# Shaping a minibinder for a thioredoxin

The starting design is a 64-residue minibinder with three helices, modelled against a thioredoxin from Bacteroidota. Every structure and binding effect described here is a computational prediction, not a measurement.

Target: MKKIQTLLVYSFLLFAFASTAYSQNVKLLTVDQLYERVNKGKDSTYVVNFWATWCGPCVKELPHFEKLQSEYKTEKLAVLLVSVDFKSKLNSAVIPFVKRKKMKNEVFLLNESSPQEYIDRIDPSWSGSIPATIFIKGDKRKFIETELTYDQLLTEYKKL

Starting binder: MEEFRAFLDRHPEARSLVEFAIERESRRYLRAQGRPVTEDLSDEERLRIVQEVYERHWQSYQGQ

The binder's F7, H11, E13, A14, L17 and Y61 surround the target's W54. Further along helix 2, the binder's F20 rests on target P115, Q116 and I119, and its R24 and R28 form salt bridges with target D120. Helix 3 lies along the target loop from S127 to I130.

Each design makes swaps in the binder of the current lead, meaning the best design so far, and is compared with it.

## Design 1: E to Y at position 13, Y to L at position 61

Does this design bind at least as well as the current lead?

Result: No, it is predicted to fall far short, with no reliable pose. In the lead, binder E13 on helix 2 forms a salt bridge with target K89 and a hydrogen bond to the F86 backbone. Binder Y61 on helix 3 covers target W54, C55 and I130. Losing the charge, the aromatic ring or both could explain the drop.

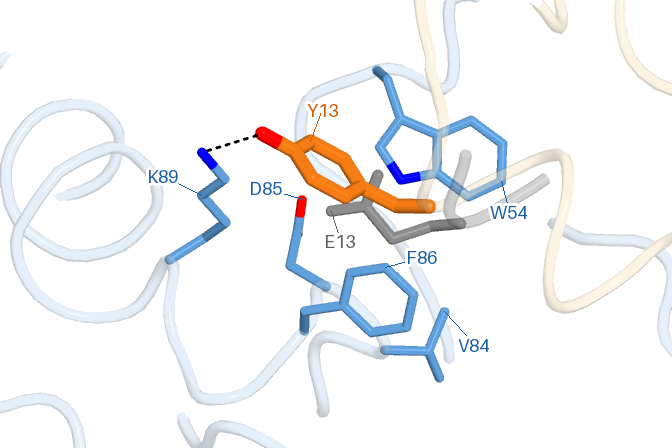
E to Y at position 13 beside target W54, D85, F86 and K89, with the old side chain gray, the new one orange and target residues blue. Dashes in these pictures mark polar contacts in a single prediction; the text goes by what most predictions agree on, which may be fewer bonds.

## Design 2: S to R at position 16, L to E at position 17

Is binding preserved with these swaps?

Result: No, predicted binding is greatly reduced, and the model cannot place the binder with confidence. On the lead's helix 2, S16 touches target F86, while L17 sits against target W54 and P115. Both swaps bring charge to a largely nonpolar surface, and burying charge is usually costly.

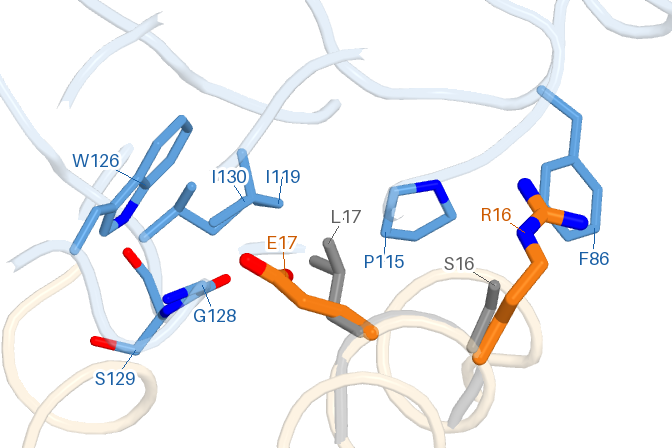
S to R at position 16 and L to E at position 17, laid onto the earlier pose near target F86, P115 and I130.

## Design 3: E to Y at position 13, F to T at position 20

Does this pair enhance binding?

Result: No, it sharply reduces predicted binding and leaves the pose uncertain. Tyrosine again removes the charge that pairs with target K89. Threonine, also on helix 2, is probably too small to replace the ring that covers target P115, Q116 and I119. Either loss could be responsible.

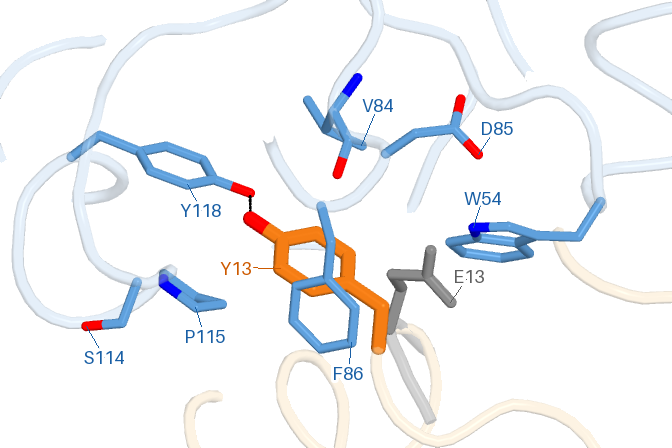
E to Y at position 13 with target W54, D85, F86 and P115.

## Design 4: H to A at position 11, E to L at position 13, F to Y at position 20

Are these swaps favourable or unfavourable for binding?

Result: Strongly unfavourable in the prediction, with no dependable pose. Alanine removes the ring that binder H11, in the loop before helix 2, lays against target W54. Leucine cannot make E13's polar bonds, and tyrosine adds a hydroxyl beside target I119. Their effects cannot be separated.

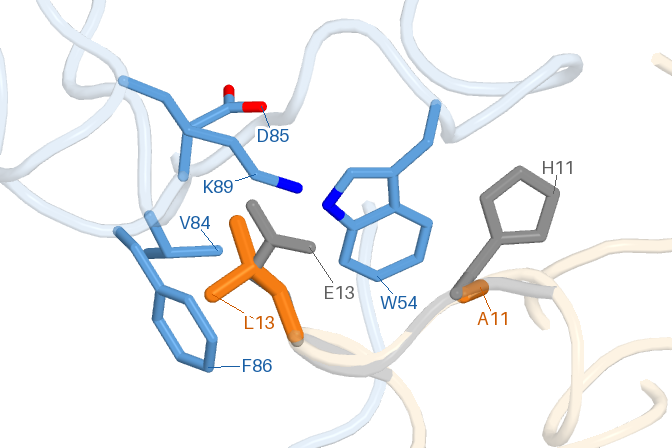
H to A at position 11 and E to L at position 13, laid onto the earlier pose near target W54, F86 and K89.

## Design 5: F to Y at position 20, S to A at position 60

Does this design match or beat the current lead?

Result: No, it is predicted to fall short. Binder Y20 keeps the phenylalanine's packing and adds a hydrogen bond to target D120. On helix 3, however, A60 only grazes the target, where serine bonded to S129 and the I130 backbone. Those losses may outweigh the gain. Since a pose survives, Y20 alone seems unlikely to explain design 4.

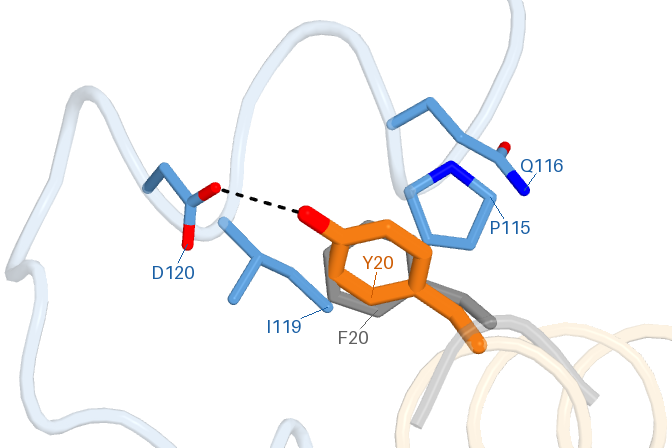
F to Y at position 20 with target P115, Q116, I119 and D120.

## Design 6: S to D at position 16, I to L at position 22

Does binding hold up after these swaps?

Result: Yes, it is predicted to improve, and this becomes the current lead. Binder D16 packs against target P115, where serine touched F86. Position 22, also on helix 2, has no lasting target contact before or after.

Binder F20 and R24 now reach target S127, and R24 bonds to the S125 backbone. R24's salt bridge with target D120 is lost, as are the backbone bonds made by binder R28 and H57. The helix may seat better overall, though neither swap can take sole credit.

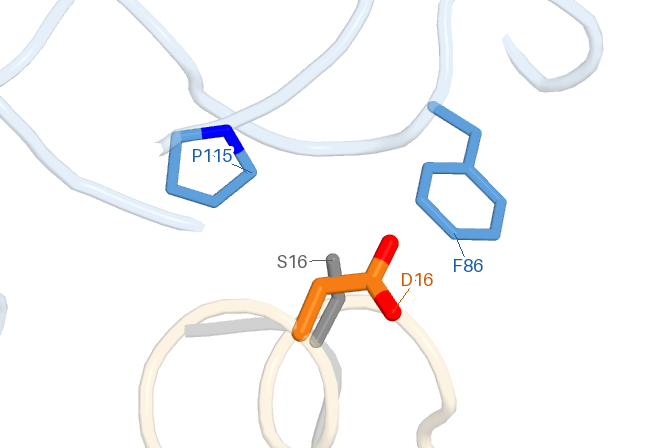
S to D at position 16 with target F86 and P115.

## Design 7: L to F at position 17, F to S at position 20

Do these swaps strengthen binding?

Result: No, predicted binding is much weaker, and no convincing pose emerges. Phenylalanine may crowd the space that binder L17 fills between target W54, P115 and I130. One helical turn away, serine removes the ring lying across target P115, Q116, I119 and S127.

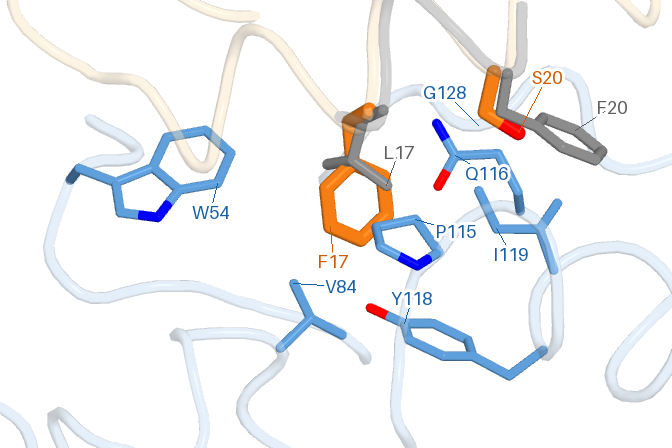
L to F at position 17 and F to S at position 20 with target W54, P115, Q116 and I119.

## Design 8: A to M at position 21, R to K at position 56, Q to F at position 62

Does this combination help or harm binding?

Result: It is predicted to help, and becomes the current lead. On helix 2, alanine only brushed target S127, whereas the longer, flexible M21 packs against G128 and S129. On helix 3, binder R56 and Q62 skimmed target S127 and P57, and their replacements make no steady contact.

Binder W58 now meets target W54, and binder Y61 packs against C55 and P57, although binder R24 and S60 lose bonds to the target backbone. Methionine's reach is a plausible contributor, but it is not tested alone.

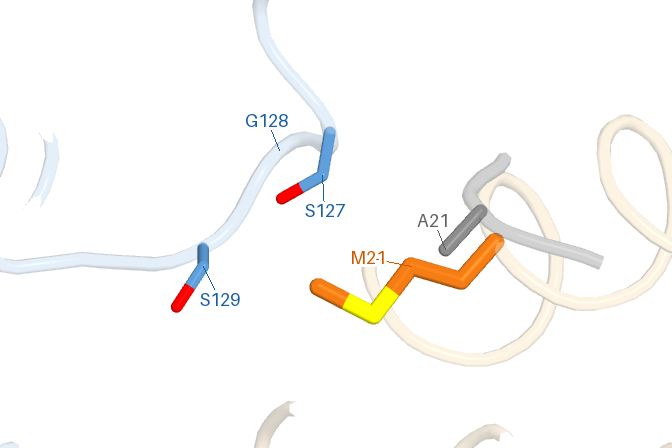
A to M at position 21 with target S127, G128 and S129.

## Design 9: R to T at position 46, W to F at position 58

Is this design at least the equal of the current lead?

Result: No, it is computed to bind less well. The smaller F58 on helix 3 loses tryptophan's contact with target W54, and binder E13 stops packing against target K89. Position 46 has no steady target contact either way, but threonine is a poor helix former and might unsettle helix 3.

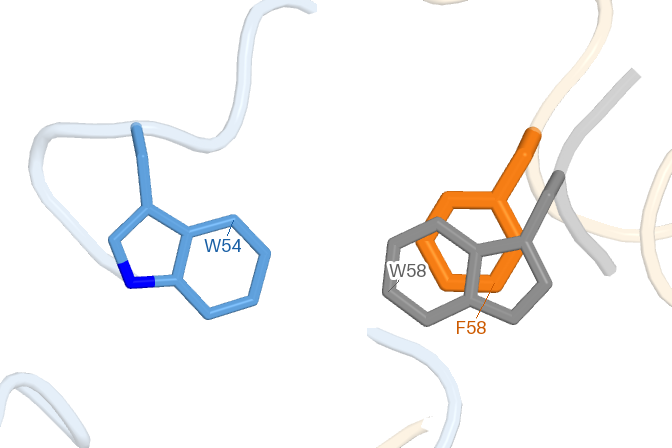
W to F at position 58 with target W54.

## Design 10: T to S at position 38, R to T at position 46

Is binding maintained with this pair?

Result: No, predicted binding is reduced. Neither loop position 38 nor helix position 46 holds the target, before or after. Yet binder F7 and H11 leave target W54, and binder P12 leaves F86, while contacts form with target P57, G128 and I130. This suggests an indirect shift in seating.

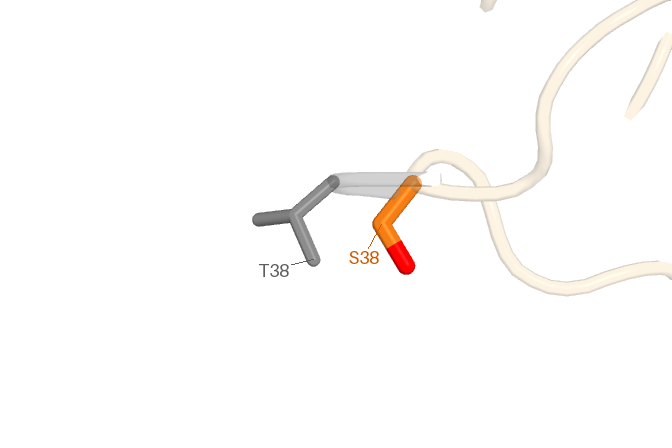
T to S at position 38, with no target residue close enough to draw.

## Design 11: E to H at position 13, L to R at position 17

Does this design improve binding?

Result: No, the prediction is far worse and offers no trustworthy pose. Histidine lacks the negative charge that pairs with target K89. Arginine puts a long, charged side chain where leucine meets target W54 and P115. Both plausibly disrupt the grip of helix 2.

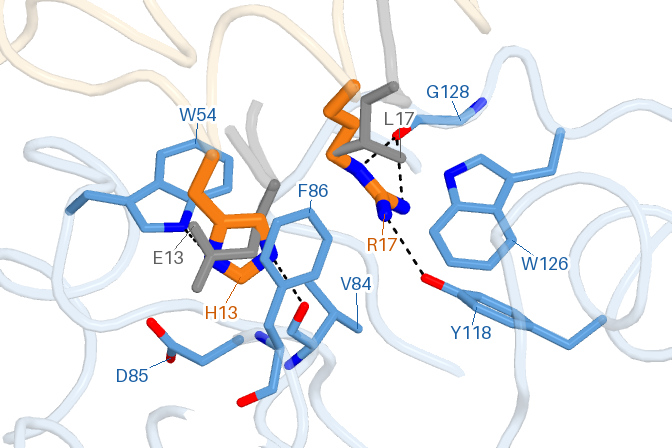
E to H at position 13 and L to R at position 17 with target W54, D85, F86 and Y118.

## Design 12: E to N at position 25, R to T at position 46, W to F at position 58

Are these swaps good or bad for binding?

Result: They are predicted to be unfavourable. This is design 9 plus a helix 2 swap that makes no steady target contact. Binder F58 again misses target W54, and binder E13 again loses its packing on K89, while binder F20 gains target G128. Every design carrying T46 falls behind, so position 58 may not be the only cause.

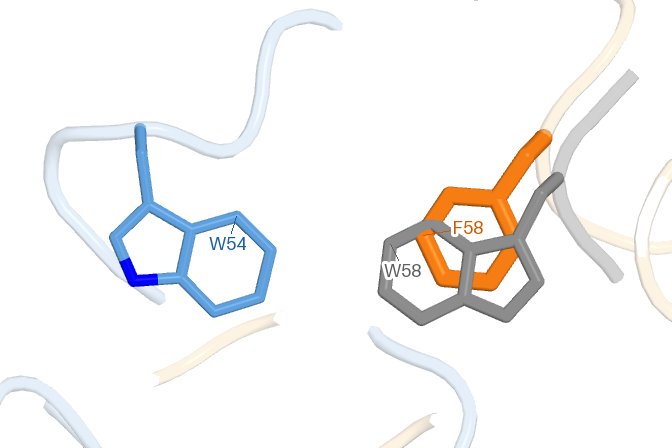
W to F at position 58 with target W54.

## Design 13: S to G at position 26, V to I at position 53

Does this design reach the standard of the current lead?

Result: Yes, it is predicted to surpass it and becomes the current lead. Position 26 on helix 2 and position 53 on helix 3 have no lasting target contact in either form. The visible change is that binder M21 now also packs against target S127. The helices may fit together differently, but the contacts do not establish why.

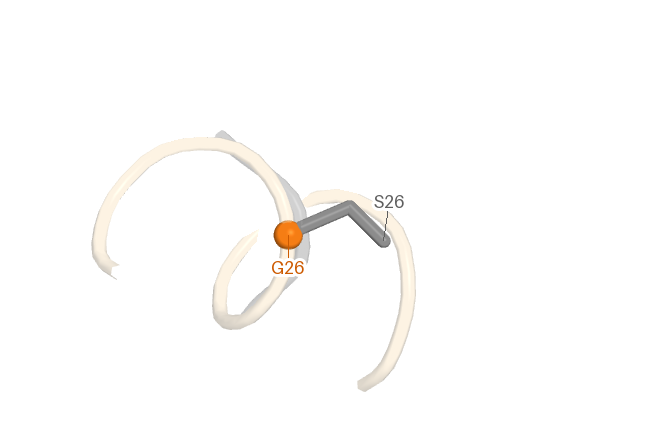
S to G at position 26, with no target residue close enough to draw.

## Design 14: E to N at position 25, T to S at position 38

Is binding preserved in this design?

Result: No, it drops steeply in the prediction. Binder N25 just grazes target S127, and loop position 38 stays off the interface. Binder W58 loses target W54 and binder Y61 loses target P57, while binder L17 and Y54 gain target I130 and S127, respectively. Helix 3 may have shifted, though the size of the drop is unexplained.

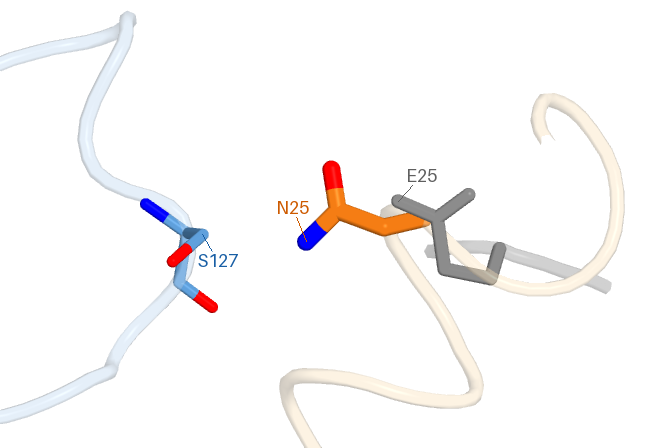
E to N at position 25 with target S127.

## Design 15: D to Q at position 16, L to Y at position 17

Do these swaps enhance binding?

Result: No, they greatly reduce predicted binding. Binder Q16 keeps aspartate's contact with target F86 but loses P115. Binder Y17 retains target W54 and P115, adds V84 and G128, and bonds to the G128 backbone. Meanwhile binder M21 leaves target S127. The bulkier residues may displace helix 2, so added contacts need not mean a better fit.

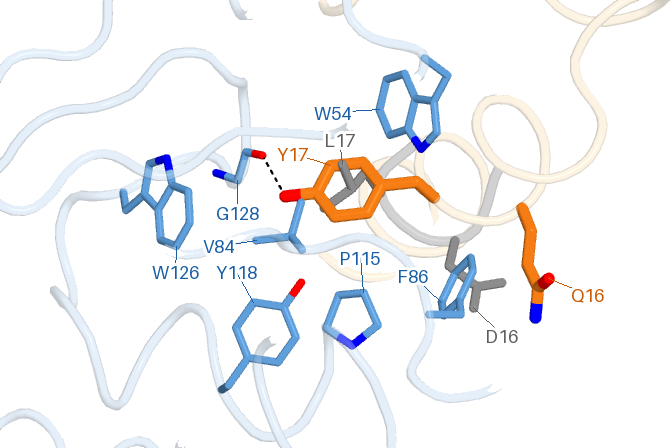
D to Q at position 16 and L to Y at position 17 with target W54, V84, F86, P115 and G128.

## Design 16: E to D at position 39, Q to E at position 59

Is this pair favourable for binding?

Result: No, it is predicted to be strongly unfavourable. One swap shortens an acidic loop residue, and the other adds negative charge to helix 3. Neither position steadily touches the target, before or after. Binder M21 loses target S127, but that hardly explains so large a fall.

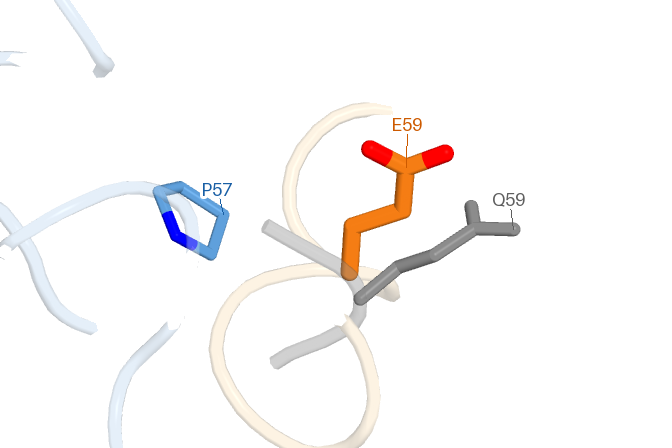
Q to E at position 59 near target P57, with the old binder laid onto the new pose.

## Design 17: L to E at position 17, E to L at position 23

Does this design do as well as the current lead?

Result: No, it is predicted to fall well short, and its pose is unresolved. Glutamate again brings charge against target W54 and P115. Further along helix 2, leucine cannot make the hydrogen bond that the lead's E23 forms with target Q116. Both may contribute.

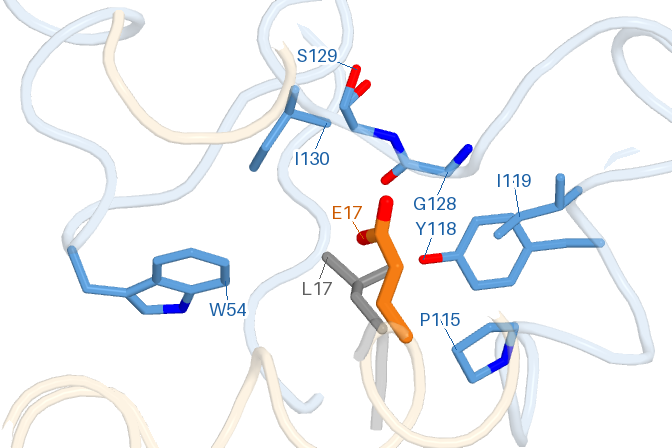
L to E at position 17, laid onto the earlier pose near target W54, P115 and I130.

## Design 18: D to E at position 16, E to D at position 39

Does binding survive these swaps?

Result: It is predicted to be greatly reduced. Binder E16 still touches target F86 and P115, and position 39 stays off the interface. Binder E25 gains target S127, but binder E23, W58 and Y61 lose target Q116, W54 and C55, respectively. The longer acid may alter the seating, although D39, shared with design 16, is also a suspect.

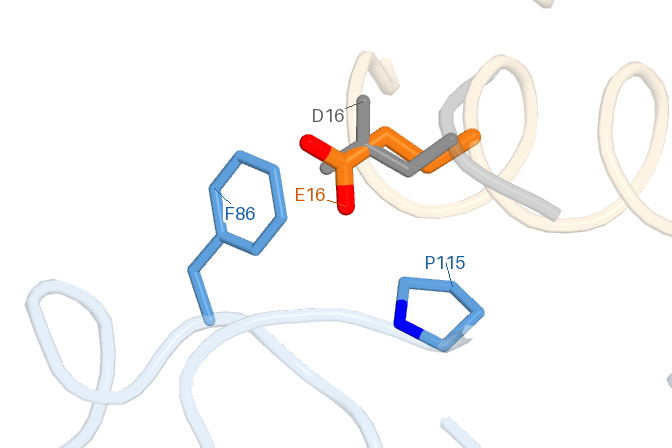
D to E at position 16 with target F86 and P115.

## The best design

Design 13 is the best overall, with a confidently modelled interface and far better predicted binding than the start. It carries forward the swaps of designs 6, 8 and 13, giving the binder D16, M21, L22, G26, I53, K56 and F62.

Final binder: MEEFRAFLDRHPEARDLVEFMLEREGRRYLRAQGRPVTEDLSDEERLRIVQEIYEKHWQSYFGQ

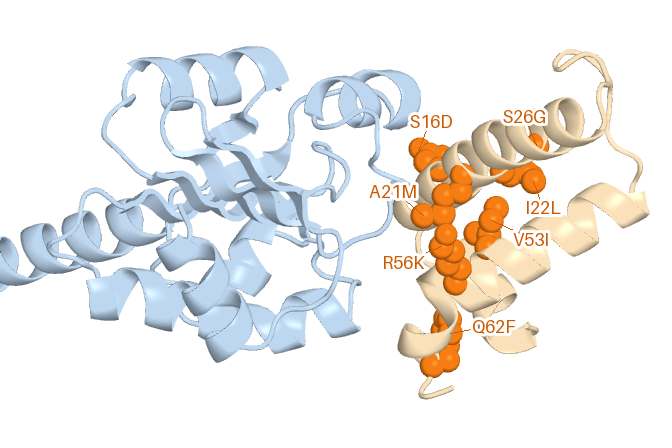
The whole final complex, with the target pale blue, the binder pale orange and side chains that differ from the start as orange spheres.

## What this target wants from a binder

The predictions favor enclosing target W54 with the binder's F7, H11, A14, L17, W58 and Y61. They favor glutamate at binder position 13 for target K89 and the F86 backbone, a short acid at 16, leucine at 17, and an aromatic ring at 20 over target P115 and I119. Methionine at 21 suits the target's S127 to S129 loop. Polar support comes from binder E23 with target Q116, binder R24 with D120 and the W126 backbone, and binder Y61 with the I130 backbone.

The predictions argue against losing the acid at binder position 13, lengthening 16, putting charge or extra bulk at 17, and shrinking 20 or 58. Mild swaps away from the interface also deserve care, since designs with S38, D39 or T46 all fall behind. Because no swap is tested alone, these preferences are inferences from combinations.